# Side-chain requirements of a nanobody interface with ARHGAP20

The site on the ARHGAP20 PH domain-containing protein from Muroidea posed a mixed chemical problem. A binder had to cover leucines and aromatic rings while satisfying the backbone of a strand edge and accommodating nearby charges of both signs.

Target sequence: METHGEKATLFHGVRGSLLLEGPVEFRRGWRKKKRHLFLLNDLLVVSNNIHKKKFKIKYIIPLSYLWICDYADLVGGDNRTASKSIFLCWPMENFVATFCTKEQKKWWWFFLQ

Starting nanobody (VHH): QVQLVESGGGMVQPGGSLRLSCAASGFTFSGYNMAWVRRAPGKGPEWVSTISGSGGRAYYADSVKGRFTISRDNAKNTLYLQMNSLKPEDTALYYCARGVVISLYTGGIHAEYWGQGTQVTVSS

Computed backbone of the complex, before any changes:
């Protein structure tokens, strides 16, 4: 069953612009939510967890308004969660985005720069 | 009907160079990101490089950075891959693809259309 691949292909019909997609955990304060990221040419789209039966878009962020910081640099010290995290900031919103692995963080860091 | 036809593969010695071409037809070429994906014998597909529709942005796998250059000529509907400093590890069937998406969830590569591939063999 290709439910995840089918959702990723959904954005192809718009402009053939989807480049990268994958799971993420968004945190603000004590609240953590599993999300899914889709990178288009000039947009970052955040959706609910792909394991949910209903696909819902939570944010559509023009990359020109997106600021990112390496979260390990912000918190300092020996923090394993921060080593897999990027701080995302855009008008009126910010979240700590934590990826499953340092490798996944590296892919996102490279494409979002 | 979308068609992607690769050419320019061949046999070279380590350190050599090749330039691959992909002739595209059946769609508005400049409107789509295009990519090269390779498959070594007995292995799954590996993403090599992607270029934006305008040609203004290019992305490369770590294994090929600094050695390979993706480019496009939108007037000729042609995608290119210049491969320099070739290594035996670069031996693979190279595909031109439209709409490639890298999935960090599955670890897989998805594309809407693929060419037939052109073989690159690097051996002494």
């Amino acid at each position: 069953m290709e439910t995840h691949g089918e959702k990723a292909t959904l954005f192809h019909g718009v402009r053939g612009s989807l480049l990268l997609e994958g799971p993420v955990e968004f945190r603000r304060g004590w609240r953590k939510k599993k999300r899914h990221l889709f990178l288009l040419n000039d947009l970052l789209v955040v959706s609910n967890n792909i394991h949910k039966k209903k696909f819902k878009i939570k944010y559509i962020i023009p990359l020109s308004y997106l600021w990112i910081c390496d979260y390990a640099d912000l918190v300092g010290g020996d923090n394993r969660t921060a080593s897999k995290s990027i701080f995302l900031c855009w008008p009126m919103e910010n979240f700590v985005a934590t990826f499953c692995t340092k490798e996944q963080k590296k892919w996102w860091w490279f494409f979002l720069q | 009907q979308v068609q992607l036809v690769e050419s320019g593969g061949g046999m070279v010695q380590p350190g050599g160079s090749l330039r691959l071409s992909c002739a595209a037809s059946g769609f508005t070429f400049s409107g789509y990101n295009m990519a090269w994906v390779r498959r070594a014998p007995g292995k799954g597909p590996e993403w090599v490089s992607t270029i934006s529709g305008s040609g203004g942005r290019a992305y490369y796998a770590d294994s090929v950075k600094g050695r390979f250059t993706i480019s496009r000529d939108n007037a000729k509907n042609t995608l290119y891959l210049q491969m320099n400093s070739l290594k035996p590890e670069d031996t693979a069937l190279y595909y031109c693809a439209r709409g490639v998406v890298i999935s960090l969830y599955t670890g897989g590569i998805h594309a809407e259309y693929w060419g037939q591939g052109t073989q690159v063999t690097v051996s002494s």

Numbering is sequential along each chain and follows no antibody scheme. Initially, binder CDR3 residues I102 and L104 paired with the strand backbone at target L19 and E21. Binder W47 lay against target helix residues W107 and F111, and binder N33 hydrogen-bonded to target N41.

Each trial applied script-chosen substitutions to the working design, the best obtained so far. All structures were generated by a model, and all binding effects were predicted by scoring them, without measurement.

## Trial 1

V101L enlarged a CDR3 residue that touched only target L18. The substitution was predicted to strengthen binding and was retained. Leucine reached target L18, L19, L20 and E21, so its extra length probably buried more of the strand.

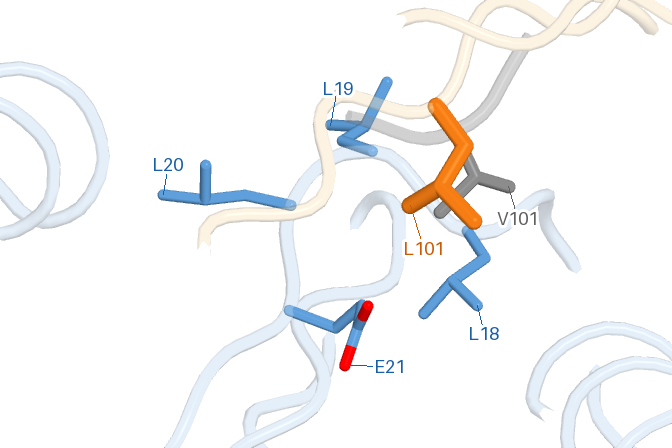
V101L beside target L18, L19, L20 and E21, with the old side chain gray, the new one orange and target residues blue. Each close-up shows one of several predicted models, with close polar atoms joined by dashes; some don't hold up in repeat predictions, and the text doesn't count them.

## Trial 2

E112D shortened a CDR3 acid that had initially bonded to target H12 but had no steady partner in the working design. Predicted binding was stronger, and D112 was carried forward. Aspartate only grazed target R15, while binder N33 gained hydrogen bonds to the target G16 backbone, suggesting an indirect benefit through CDR1.

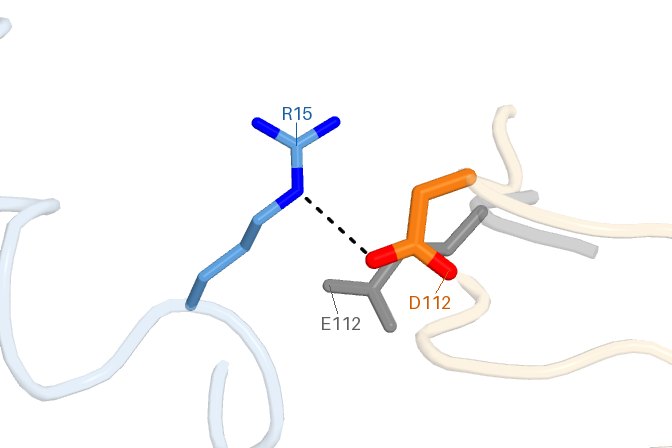
E112D beside target R15.

## Trial 3

R57N, Y59F, V100K and L101S were combined. In CDR2, R57 had bonded to the backbone of target F111 and Q113, and Y59 had rested on target L19 and F111. In CDR3, V100 had grazed target L18 and L19, and L101 had covered target L18 through E21.

The variant was far inferior by the score and could not be placed reliably on the target. Introducing charged and polar groups beside the target leucines was a plausible cause, although no substitution was isolated.

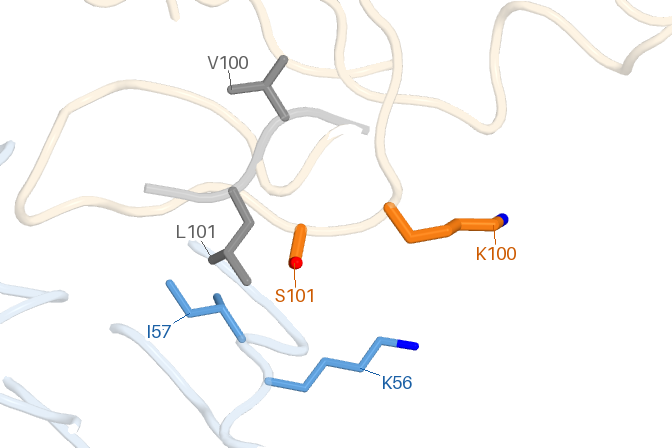
L101S and V100K with target K56 and I57, the old binder overlaid on the new pose.

## Trial 4

I102L shifted the branch point of a CDR3 side chain lying against target L20 and W107. It was expected to reduce affinity greatly and was discarded. Strand pairing persisted, but leucine exchanged target L20 for F111, and the binder L104 backbone lost its bond to target Q104. The new shape may have displaced the loop.

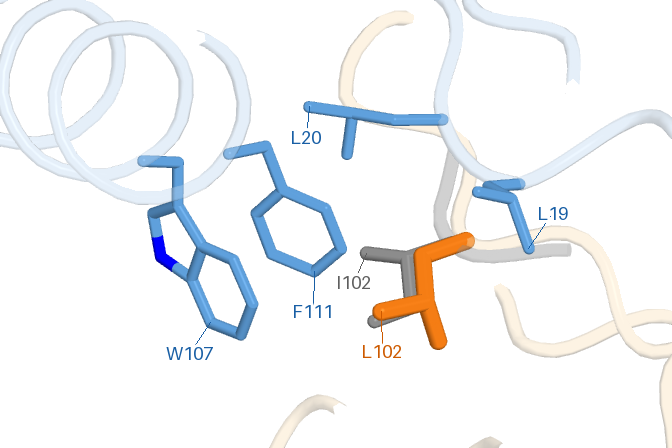
I102L among target L19, L20, W107 and F111.

## Trial 5

G31D, N33D, A58T and L101V were introduced together. In CDR1, G31 had grazed target G16, and N33 had bonded to target G16, S17 and N41. Binder A58 had no stable partner, while L101 covered target L18 through E21.

Predicted binding was much weaker. Binder D33 merely brushed target L19, V101 reached only target L18, and Y32 left target G16. Lost hydrogen bonds and reduced packing probably outweighed new contacts between binder H110 and target H4.

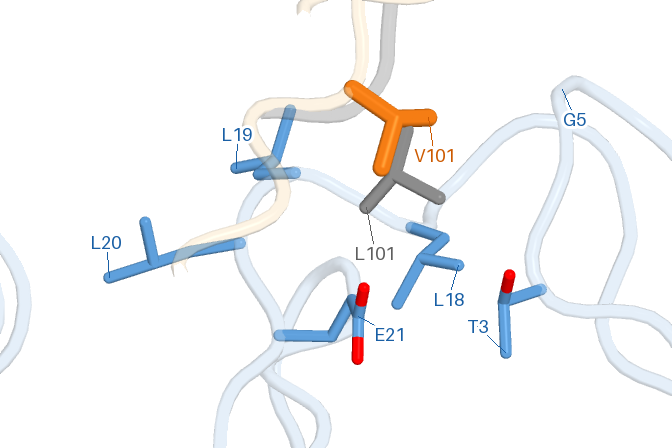
L101V with target T3, G5 and L18 through E21.

## Trial 6

This trial combined G53I, Y59Q, V100I and Y105R. Binder Y59 had contacted target L19 and F111, and CDR3 Y105 had covered target P23, H36, I50 and H51. The other two positions made little or no contact.

The set was predicted to weaken binding sharply. Although R105 formed a salt bridge with target E21, Q59 lost target L19, and binder N33 lost its bonds to target G16 and S17. The new charge pair apparently could not compensate.

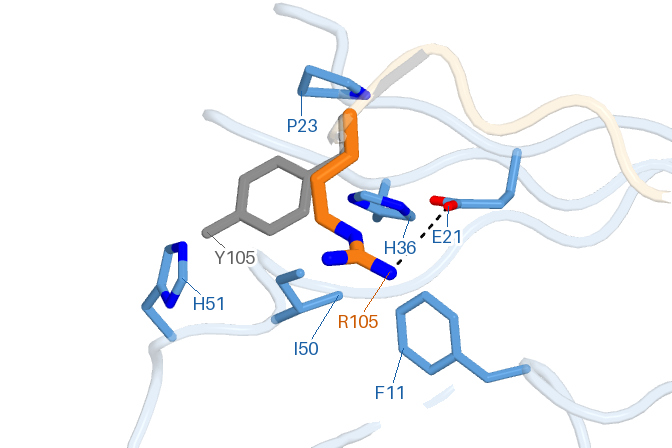
Y105R with target F11, E21, P23, H36, I50 and H51.

## Trial 7

R57H replaced the CDR2 arginine that bonded to the backbone of target F111 and Q113. The result was inferior by the score. Histidine only brushed target N41 and was probably too short to reach the same backbone groups.

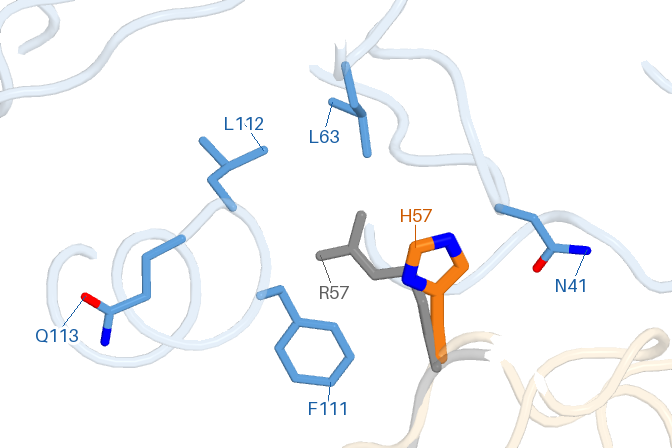
R57H near target N41, L63, F111, L112 and Q113.

## Trial 8

G31N, S54N, I102L and Y105D were applied together. Binder G31 had grazed target G16, and CDR2 S54 lacked a steady partner. Binder I102 had lain against target L20 and W107, and Y105 against target P23, H36, I50 and H51.

The combination was expected to enhance affinity, and all four substitutions entered the working design. Binder D105 formed a salt bridge with target K7 and still touched P23, despite lying near the like charge of target E21. Here L102 preserved the target L20 contact, and binder N33 gained a bond to the target L18 backbone. The new asparagines made little or no contact. The salt bridge may have helped seat the loop to suit leucine, but its contribution was not isolated.

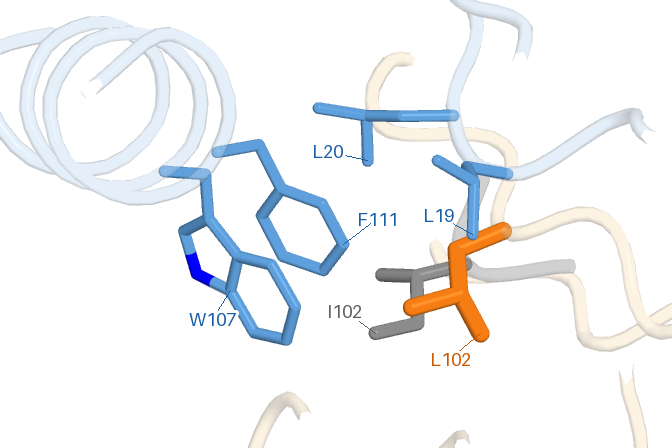
I102L with target L19, L20, W107 and F111.

## Trial 9

L101T placed a smaller, polar residue where leucine spanned target L18 through E21. Predicted binding became much weaker. Threonine bonded to the target L18 backbone but packed against that residue alone, and binder N33 lost target S17 and N41. As with valine, a short branched side chain seemed unable to cover the strand.

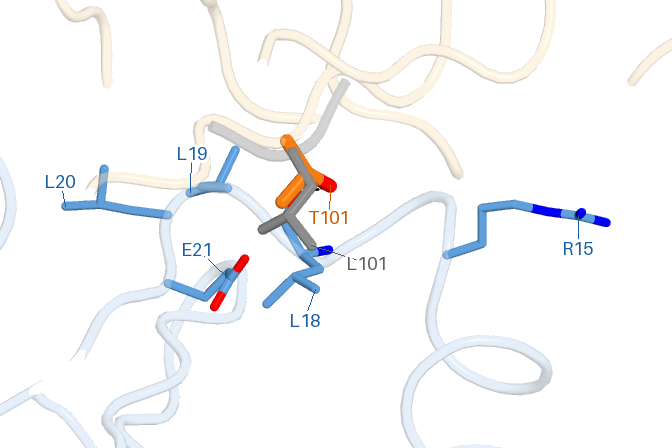
L101T with target R15 and L18 through E21.

## Trial 10

Y59I removed the CDR2 ring that bridged target L19 and F111. By the score, this design was far inferior. Isoleucine retained only target F111, and binder N33 lost its bond to target N41. Tyrosine's reach probably let it touch strand and helix at once, which neither isoleucine nor glutamine did.

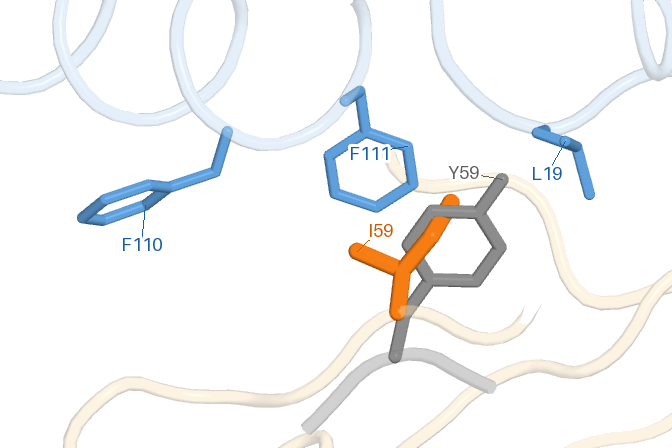
Y59I beside target L19, F110 and F111.

## Trial 11

N31L, T50L, L104E and D105V were combined. Binder N31 and T50 had lightly touched target G16 and L19, respectively. Binder L104 had nestled among target L20, Q104, W107 and W108, and D105 had paired with target K7.

The set was expected to reduce affinity severely, and no dependable binding geometry emerged. Placing a carboxylate in a largely hydrophobic pocket while removing a salt bridge was a likely explanation, though the effects could not be separated.

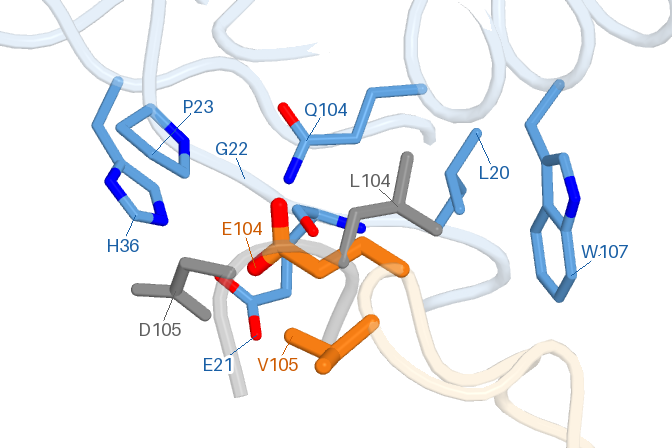
L104E and D105V with target L20 through P23, H36, Q104 and W107.

## Trial 12

L102N substituted an amide for the leucine resting on target L20 and W107. It was predicted to weaken binding greatly, and the nanobody's position became uncertain. Because asparagine has the same backbone groups, the result suggested that strand pairing needed support from a nonpolar side chain.

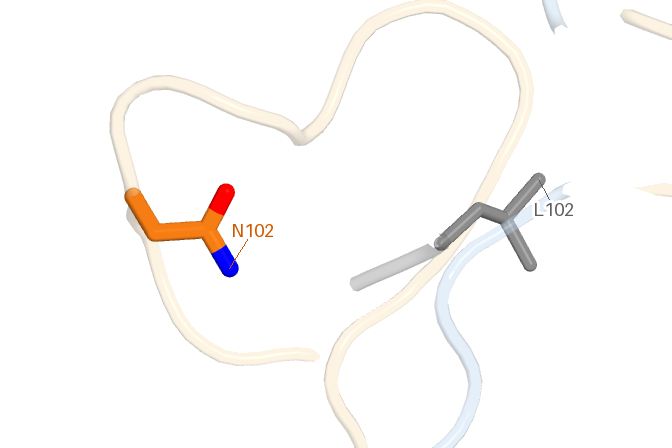
L102N, with the old binder overlaid on the new pose and no target residue drawn.

## Trial 13

N33D changed the CDR1 residue that bonded to target N41 and the backbone of target G16, S17 and L18. Predicted binding was far weaker, with no reliable arrangement of the complex. Aspartate has nearly the same shape but is charged and lacks the side-chain hydrogen-bond donor, which probably made it a poor partner for backbone carbonyls.

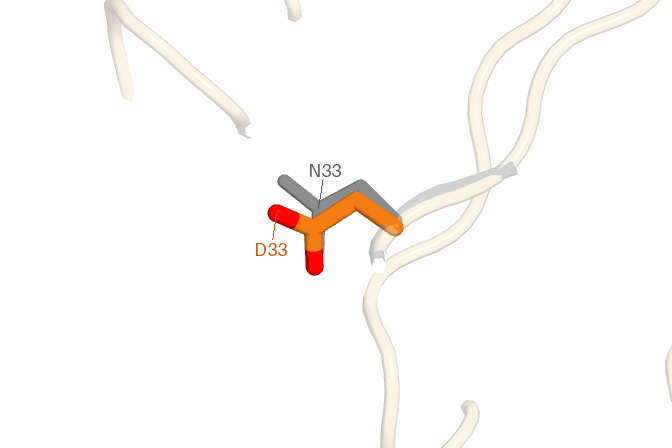
N33D, with the old binder superimposed on the new pose and no target residue drawn.

## Trial 14

N33A reduced the same residue, the partner of target G16 through L18 and N41, to a methyl side chain. The variant was far inferior by the score and could not be positioned with confidence. Since alanine adds no charge, losing the amide appeared sufficient to disrupt this region.

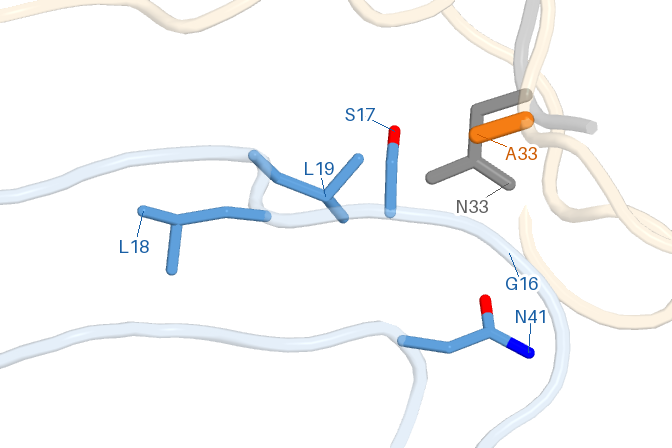
N33A with target G16, S17, L18, L19 and N41.

## Trial 15

V100M, S103R, G108D and D112E all fell in CDR3. Binder S103 had hydrogen-bonded to target E21, V100 had grazed target L18 and L19, D112 had grazed target R15, and G108 had no regular partner.

Together they were predicted to weaken binding substantially. Binder R103 formed a salt bridge with target E21, but E112 made no steady contact, and the binder G99 backbone lost its bond to target R15. Reversing the substitution from trial 2 may have contributed.

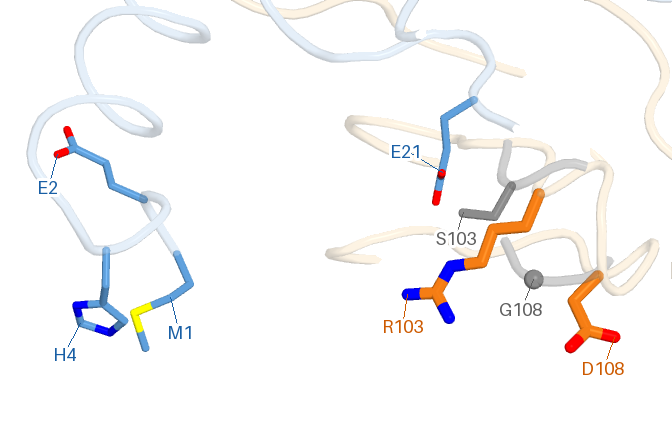
S103R and G108D with target M1, E2, H4 and E21.

## Trial 16

L102I restored isoleucine where leucine contacted target L20 and W107. Predicted binding was weaker, so leucine stayed. Isoleucine kept those contacts and added target F111, but binder N33 lost target S17 and N41. Taken with trial 4, this suggested that the preferred isomer depended on the other substitutions from trial 8.

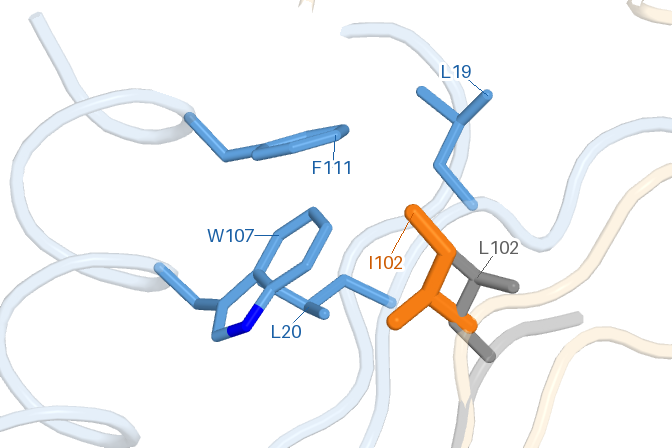
L102I among target L19, L20, W107 and F111.

## Trial 17

N33A, D105W, T106N and D112E were made together. Binder N33 had bonded to target G16 through L18 and N41, D105 had paired with target K7, T106 had rested on target H4, and D112 had brushed target R15.

The combination was expected to reduce affinity greatly and gave no trustworthy placement. N33A had done the same alone, so little could be inferred about the other substitutions.

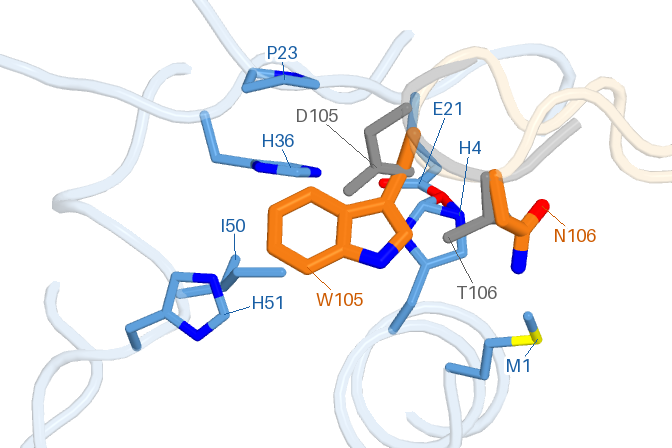
D105W and T106N with target M1, H4, E21, P23, H36, I50 and H51.

## Trial 18

R57L made a nonpolar residue of the arginine bonded to the target Q113 backbone. The design was far inferior by the score. Leucine only skimmed target N41, and binder N33 no longer packed against target S17. Together with the histidine result, this pointed to a need for a long hydrogen-bond donor.

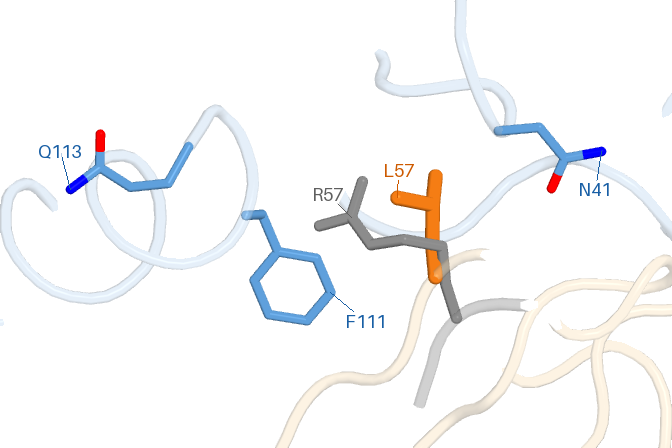
R57L near target N41, F111 and Q113.

## Trial 19

T106A trimmed the CDR3 threonine lying against target H4. Predicted binding was much weaker. Alanine made no lasting contact, binder N33 lost target S17 and N41, and binder L102 picked up target F111. Threonine may therefore have helped orient the whole nanobody.

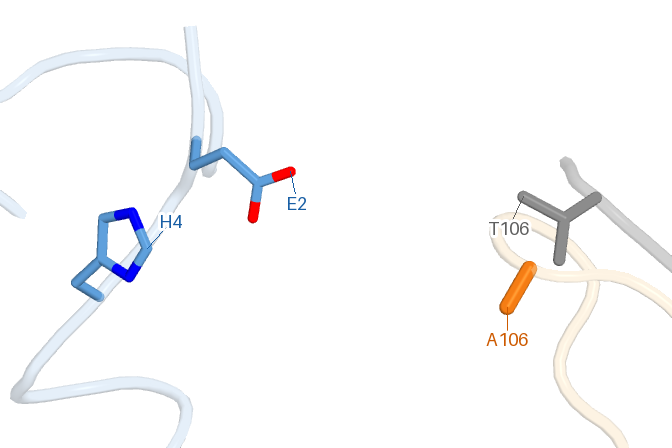
T106A beside target E2 and H4.

## The final design and what the predictions favor

The best design came from trial 8 and carried G31N, S54N, V101L, I102L, Y105D and E112D. Its modelled interface was confident, and its predicted binding was far stronger than that of the starting nanobody.

Final sequence: QVQLVESGGGMVQPGGSLRLSCAASGFTFSNYNMAWVRRAPGKGPEWVSTISGNGGRAYYADSVKGRFTISRDNAKNTLYLQMNSLKPEDTALYYCARGVLLSLDTGGIHADYWGQGTQVTVSS

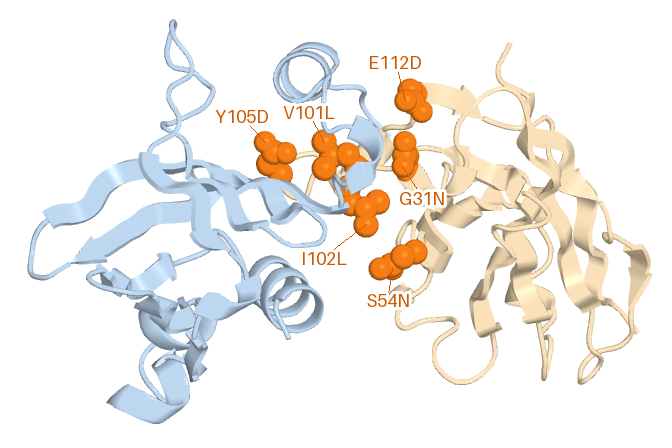
The final complex, with the target pale blue, the binder pale orange and side chains that differ from the start as orange spheres.

The predictions favored a CDR3 that paired with the target strand and covered it with nonpolar side chains. Leucines at binder positions 101, 102 and 104 served this purpose, although the preference over isoleucine at 102 depended on context. Around them, binder S103 bonded to target E21, D105 paired with target K7, and T106 rested on target H4. Elsewhere, the favored binder had an amide at 33 for the target backbone and N41, an arginine at 57 for the target Q113 backbone, and an aromatic ring at 59 spanning target L19 and F111. Framework W47 also covered the target helix but was never varied.

The predictions argued against shortening binder positions 101 or 106, making 102 polar, removing the amide at 33 and, less certainly, charging 104. New salt bridges to target E21 did not rescue the combinations containing them. Several inferior designs gained a local contact while binder N33 lost hydrogen bonds, so the favored substitutions were those that left this CDR1 network intact.